The target is protein translation factor SUI1 homolog from Thermococcus onnurineus.

Target sequence: MPRIVNPLDEMLFKEVLKEQQRIRVYIEKARYGKLKTIIEGIDEKEFDLEDIAKKLKAKLACGGTVKKGRIELQGDHREKVKKLLADLGFSEDLIEIE

Starting minibinder: SVAELLKRIKEKLRELARIPGGKEKAEHLKKILERMKANGEAIEKKLEKFLKAVETIIAIRDARAAQ

Here is the predicted structure of the unmutated complex.
């Protein structure tokens, strides 16, 4: 008889998988001379980028969206994003600020 | 035993916390551990799986540091 997948097993697998996410955090110019912070490299097939973006927007009190497998946040939040992603369980040593 | 597994898990989380950048992951995993302890039967099997995941994470980070 096949076993029902254990939610704990899935959660622990995702925690290990976060150790393999090489993330780039950099700035792009937005309209009207403003800046946006780009987060690239989180595998959208394995992680819910909209959920991650929602958490980041709440903590930073900023706007943002998910486009083309990237999270875009209004403003320059590079250092704060690195720390916030680490708090979510991503590996800080694989997060590069460019 | 449950007590022994918890001891080993705590030791591994301290080891992880000493790796540069590992403190945040260790705190994240501690929150997961506390939720697991609240969840009833088969706790020994759950703790074994948790310990193995922590050991795997440490091994991944150690391998990266050796590059």
């Amino acid at each position: 008889m096949p076993r029902i997948v254990n939610p704990l097993d899935e959660m622990l697998f995702k925690e290990v998988l976060k150790e393999q996410q090489r993330i780039r955090v950099y700035i792009e110019k937005a309209r009207y001379g403003k800046l946006k912070t780009i987060i690239e490299g989180i595998d959208e097939k394995e992680f819910d980028l909209e959920d991650i973006a929602k958490k980041l927007k709440a903590k930073l009190a900023c706007g943002g969206t998910v486009k083309k497998g990237r999270i875009e946040l209004q403003g320059d939040h590079r250092e704060k994003v690195k720390k916030l992603l680490a708090d979510l369980g991503f590996s800080e040593d694989l997060i590069e600020i460019e | 035993s449950v007590a022994e597994l918890l001891k080993r898990i705590k030791e591994k989380l301290r080891e992880l916390a000493r790796i540069p950048g590992g403190k945040e992951k260790a705190e994240h995993l501690k929150k997961i551990l506390e939720r697991m302890k609240a969840n009833g039967e088969a706790i020994e099997k759950k703790l074994e799986k948790f310990l193995k995941a922590v050991e795997t994470i440490i091994a991944i980070r150690d391998a990266r540091a050796a590059q």

Nothing here was measured: every structure and every effect on binding is a computed prediction.

Problem: With the starting binder as the baseline, what does Lys25Arg + Arg61Leu do?

Solution: Computed binding goes down sharply. In the baseline, binder Lys25 (helix 2) forms salt bridges with target Glu15 and Glu19, and binder Arg61 (helix 3) also pairs with Glu19. Arginine keeps the charge at 25 with a bulkier tip, while leucine removes it at 61. The mutant has no reliable placement, so its contacts are unknown.

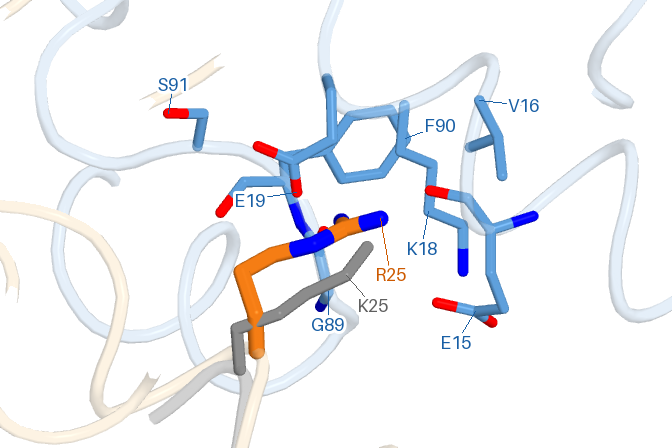
Lys25Arg overlaid on the baseline pose near target Glu15, Glu19 and Gly89, with the old side chain gray, the new one orange and target residues blue. Dashes in these pictures mark polar contacts in a single prediction; the text follows the consensus of the predictions, so the two can differ.

Problem: How does Glu24Met + Lys25Leu fare?

Solution: It is a large predicted loss, with no dependable pose. Binder Glu24 pairs with target Lys83, and binder Lys25 adds hydrogen bonds to the target backbone at Glu15 and Gly89 to its salt bridges. Neither nonpolar replacement can make such bonds.

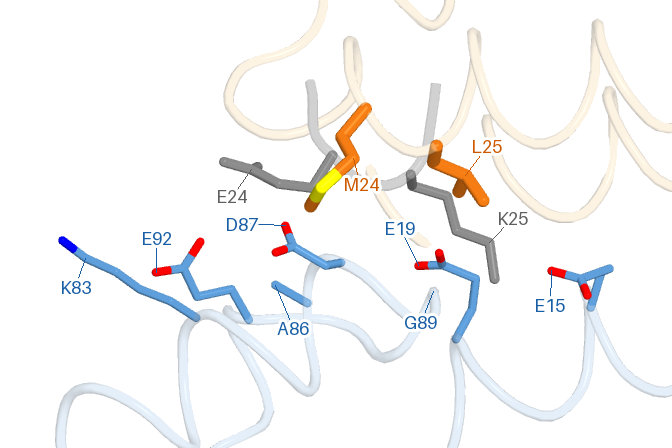
Glu24Met + Lys25Leu with target Glu15, Glu19, Lys83 and Ala86.

Problem: What follows from Gly21Leu + Lys25Ser?

Solution: The predicted effect is strongly negative, and the binder's position becomes uncertain. Its Gly21 lies in a loop without lasting target contact, where leucine could restrict the backbone. Serine at 25 is uncharged and probably too short to reach lysine's partners.

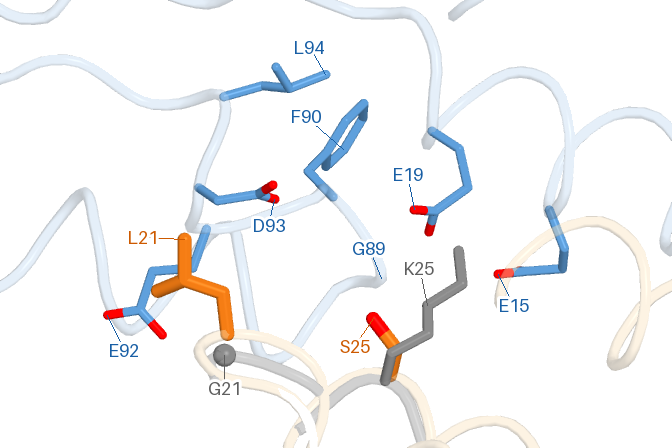
Gly21Leu + Lys25Ser on the baseline pose, near target Glu15, Glu19 and Glu92.

Problem: Does Lys25Thr + Phe50Leu help or hurt?

Solution: The pair is computed to be very unfavorable, leaving no trustworthy complex. Threonine removes the charge at 25, and leucine offers less surface than binder Phe50 (helix 3), which rests against target Leu12. Either change could be responsible.

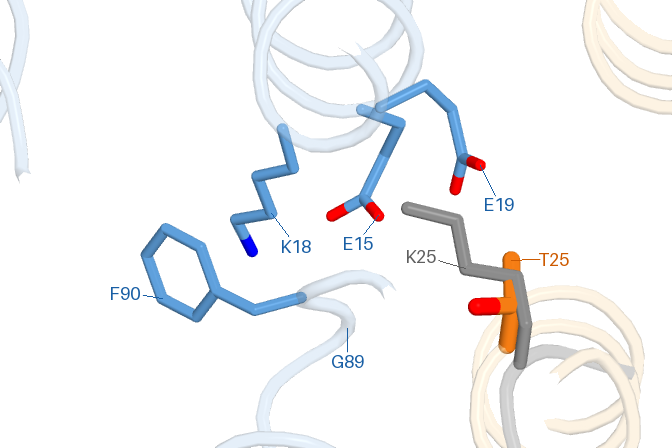
Lys25Thr on the baseline pose, near target Glu15, Glu19 and Gly89.

Problem: What happens with Lys46Phe + Arg61Tyr, both in helix 3?

Solution: Computed binding drops steeply, and no clear pose emerges. Binder Lys46 lies against target Leu8, a neighbor that phenylalanine might suit. Tyrosine, however, cannot reproduce the salt bridge from binder Arg61 to target Glu19, a plausible cost that is not tested alone.

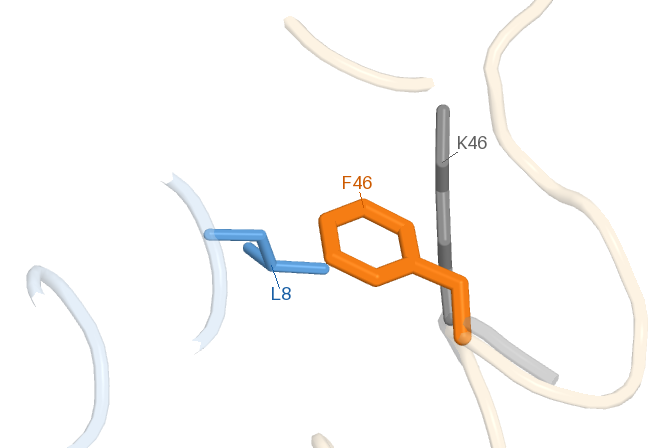
Lys46Phe on the baseline pose, beside target Leu8.

Problem: How does Lys25Glu + His28Asn + Phe50Leu compare with the baseline?

Solution: The result is a heavy predicted loss, without a credible placement. Glutamate at 25 would face two target acids and probably repel them. Binder His28 (helix 2) hydrogen-bonds to target Glu15 and touches target Leu88 and Gly89, a span the smaller asparagine may not cover. Leucine also removes the ring beside target Leu12.

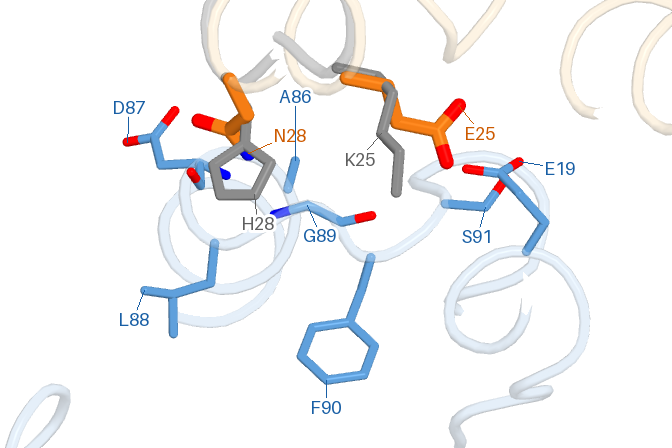
Lys25Glu + His28Asn on the baseline pose, near target Glu19, Leu88 and Gly89.

Problem: What is the effect of Ile32Val + Arg61Leu + Arg64Met?

Solution: It is predicted to be strongly negative, with the complex unresolved. Binder Arg64, near the end of helix 3, pairs with target Glu19 and Asp93 and hydrogen-bonds to target Ser91. Replacing both arginines strips positive charge from beside these acids. Valine also shortens binder Ile32, which meets target Met11 and Glu15.

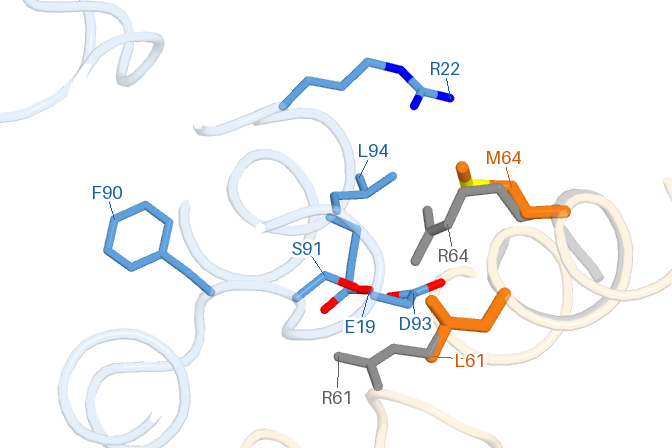
Arg61Leu + Arg64Met on the baseline pose, near target Glu19, Ser91 and Asp93.

Problem: Which way does His28Leu + Lys46Ile move computed binding?

Solution: Down, by a wide margin, and the mutant cannot be placed reliably. Isoleucine could in principle replace binder Lys46 against target Leu8, but leucine at 28 cannot hydrogen-bond to target Glu15. That site may need a polar group.

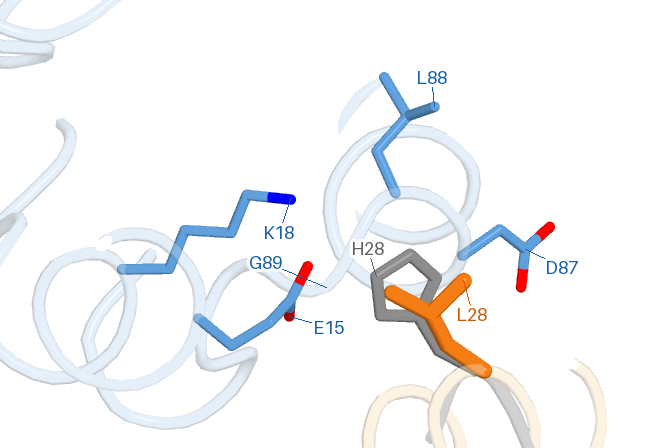
His28Leu on the baseline pose, near target Glu15, Leu88 and Gly89.

Problem: What comes of Ile57Leu + Arg64His?

Solution: A large predicted loss, with no settled arrangement. Binder Ile57 (helix 3) fits against target Val16 and Glu19, and leucine branches differently. Histidine is shorter than arginine and mostly neutral, so it is unlikely to bridge target Glu19 and Asp93.

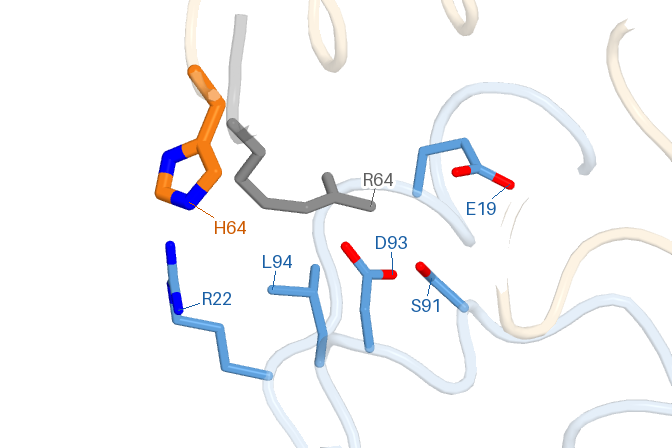
Arg64His on the baseline pose, near target Glu19, Ser91 and Asp93.

Problem: How does the mutant His28Asn + Phe50Val + Arg64Asn do?

Solution: It is computed to be highly unfavorable, and its pose is uncertain. Smaller side chains replace those facing target Glu15, Leu12 and Asp93, respectively, so packing and charge pairing may suffer together.

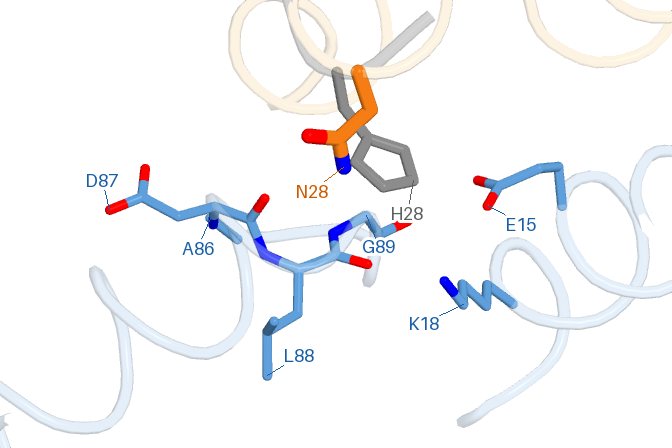
His28Asn on the baseline pose, near target Glu15, Leu88 and Gly89.

Problem: What happens with Glu24Lys + Ala38Lys, both in helix 2?

Solution: Computed binding goes up, and this mutant becomes the baseline. Binder Glu24 pairs with target Lys83 but sits near the like charge of target Glu92. Lys24 pairs with target Asp87 instead and still touches target Ala86. Relief of repulsion may contribute, though the change at 38, which has no steady target contact before or after, cannot be excluded.

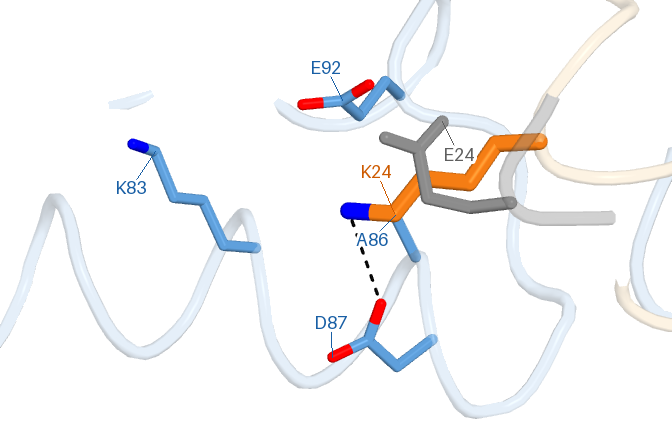
Glu24Lys with target Lys83, Ala86, Asp87 and Glu92.

Problem: Does Arg14Glu + Lys24Tyr help or hurt?

Solution: The predicted effect is positive, so both changes enter the baseline. Binder Tyr24 gives up the salt bridge to target Asp87 and lies against target Lys83, Ala86 and Glu92, where broader packing may compensate. Binder position 14 (helix 1) has no lasting target contact with either side chain, but its charge reversal could matter indirectly.

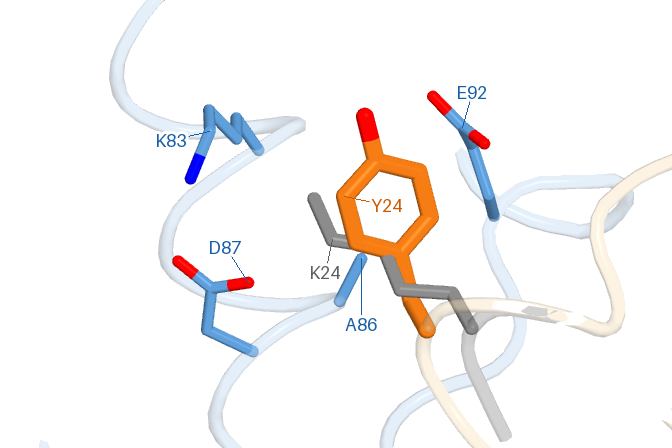
Lys24Tyr with target Lys83, Ala86, Asp87 and Glu92.

Problem: What does His28Asn + Leu29Tyr + Lys49Val do?

Solution: It brings a severe predicted loss and no convincing complex. Binder His28 and Leu29 both touch target Glu15, and in this baseline the histidine also bonds to the backbone of target Asp87. Shrinking one while enlarging the other may spoil that fit. Valine also cannot keep the salt bridge from binder Lys49 to target Asp9.

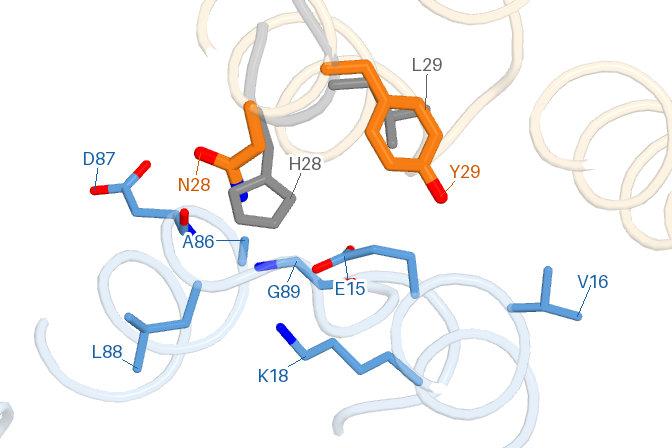
His28Asn + Leu29Tyr on the baseline pose, near target Glu15, Asp87 and Leu88.

Problem: How does Lys49Arg + Ile57Ser fare?

Solution: Computed binding goes far down. Binder Arg49 keeps the salt bridge to target Asp9. Binder Ser57 gains a hydrogen bond to target Glu19 but loses isoleucine's packing against target Val16 and Glu19. That lost nonpolar surface is the likelier cause, although the changes are not separated.

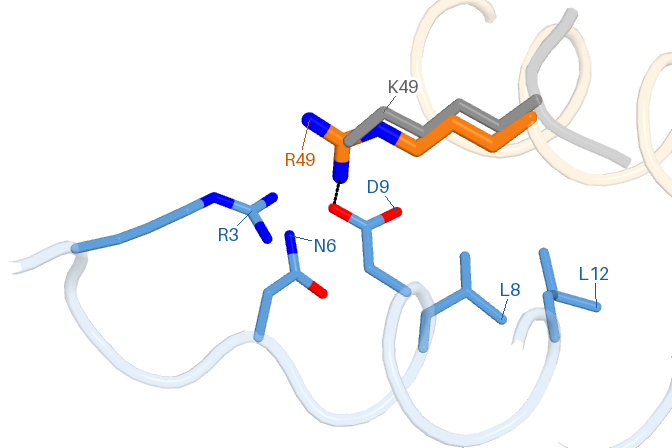
Lys49Arg with target Asn6, Leu8, Asp9 and Leu12.

Problem: What follows from Tyr24Lys + Arg35Glu + Thr56Val?

Solution: A predicted gain, and all three changes join the baseline. Binder Lys24 regains target Asp87, still touches target Ala86 and hydrogen-bonds to the backbone of target Lys83. Binder Val56 (helix 3) meets target Val16 as threonine does, with a methyl in place of the hydroxyl, which may suit that nonpolar neighbor. Binder position 35 (helix 2) has no steady contact either way. Since swaps in both directions at 24 accompany gains, neither lysine nor tyrosine is shown to be superior.

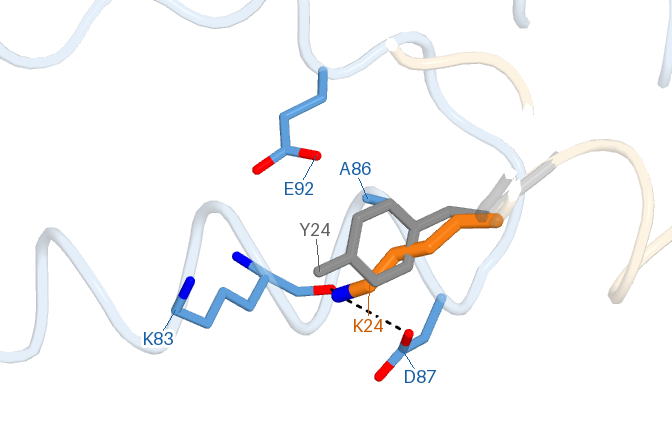
Tyr24Lys with target Lys83, Ala86, Asp87 and Glu92.

Problem: What is the effect of Lys25Glu + His28Arg + Lys49Arg?

Solution: The combination is computed to be very unfavorable, with no dependable placement. Glutamate at 25 probably turns attraction to target Glu15 and Glu19 into repulsion. Arginine at 28 adds positive charge nearby but may not fit histidine's space, while the change at 49 preserves the charge facing target Asp9.

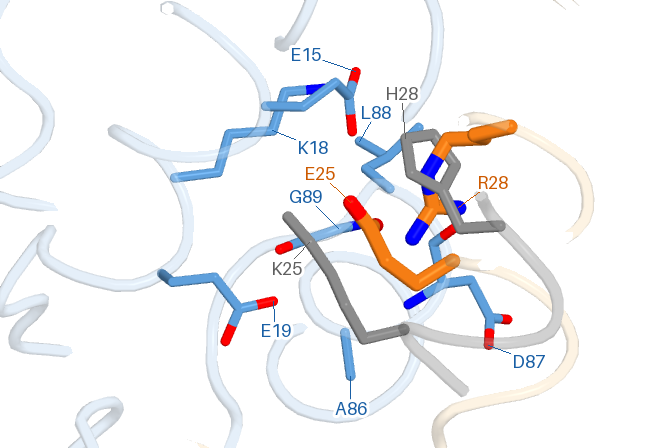
Lys25Glu + His28Arg with target Glu15, Glu19, Leu88 and Gly89.

Problem: How does Lys25Leu + Lys46Arg compare with the baseline?

Solution: The predicted effect is sharply negative, and the pose is unreliable. Arginine at 46 retains a long, charged chain that could rest on target Leu8. Suspicion falls more on leucine at 25, which can supply none of lysine's salt bridges or side-chain hydrogen bonds.

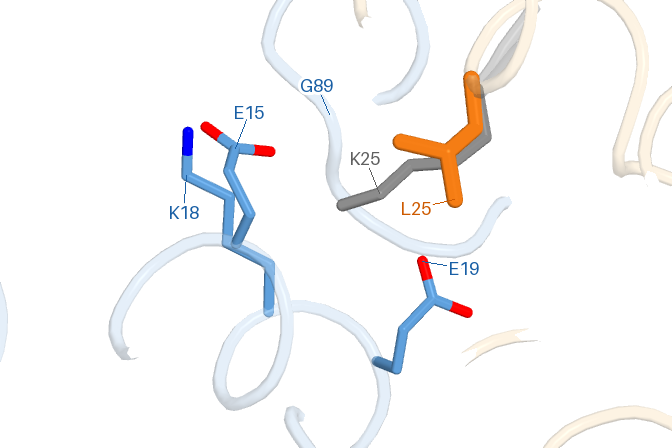
Lys25Leu on the baseline pose, near target Glu15, Glu19 and Gly89.

Problem: What comes of Ala53Val + Arg64Lys?

Solution: Computed binding is about unchanged, so the baseline stays. Binder Val53 touches target Leu12 as alanine does. Binder Lys64 keeps the hydrogen bond to the backbone of target Glu19 but loses arginine's salt bridges and its contacts with target Ser91 and Leu94. Binder Lys25 also stops packing against target Glu19. The contacts do not explain why this costs so little.

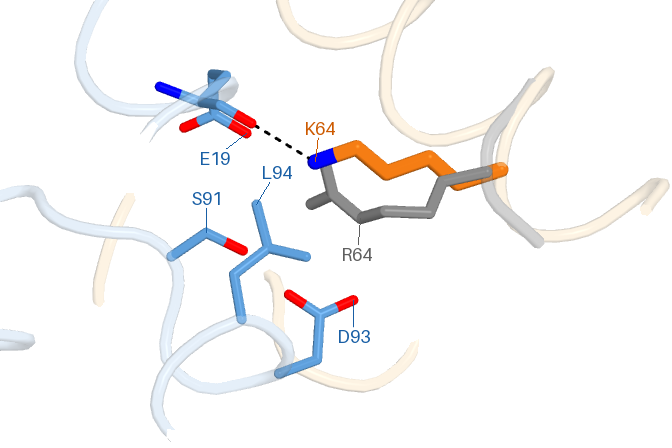
Arg64Lys with target Glu19, Ser91, Asp93 and Leu94.

The best design overall carries Arg14Glu + Glu24Lys + Arg35Glu + Ala38Lys + Thr56Val. It shows a large predicted gain over the start, with a confidently modelled interface.

Final sequence: SVAELLKRIKEKLEELARIPGGKKKAEHLKKILEEMKKNGEAIEKKLEKFLKAVEVIIAIRDARAAQ

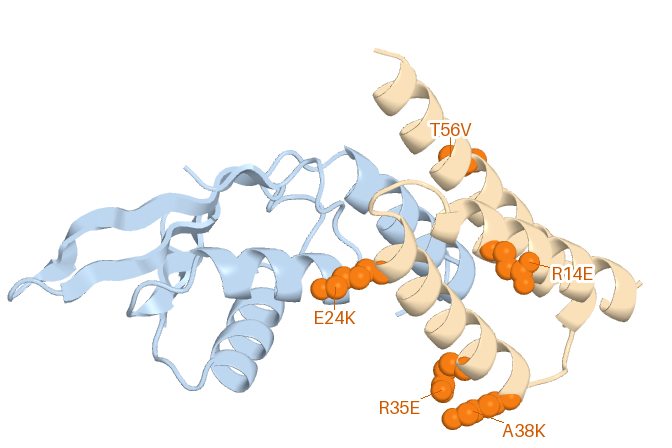
The whole final complex, with the target pale blue, the binder pale orange and side chains that differ from the start as orange spheres.

The predictions favor a binder whose helices 2 and 3 present positive charge to the target's acids. Binder Lys25 joins target Glu15, Glu19 and the Gly89 backbone, and every mutant replacing it fares far worse, though always alongside other changes. The same holds for binder His28, a polar ring beside target Glu15, and binder Arg61, paired with target Glu19. Long, positive side chains also appear to suit binder position 49, facing target Asp9, and position 64, where lysine is tolerated together with Ala53Val. At binder position 24, lysine and tyrosine both appear in better designs than the starting glutamate does.

The predictions also favor keeping nonpolar packing: binder Ile32 against target Met11, binder Phe50 and a small residue at 53 against target Leu12, and binder Val56 and Ile57 against target Val16. They argue against acidic or neutral residues at 25, uncharged replacements at 61 and 64, and smaller side chains at 28, 50 and 57.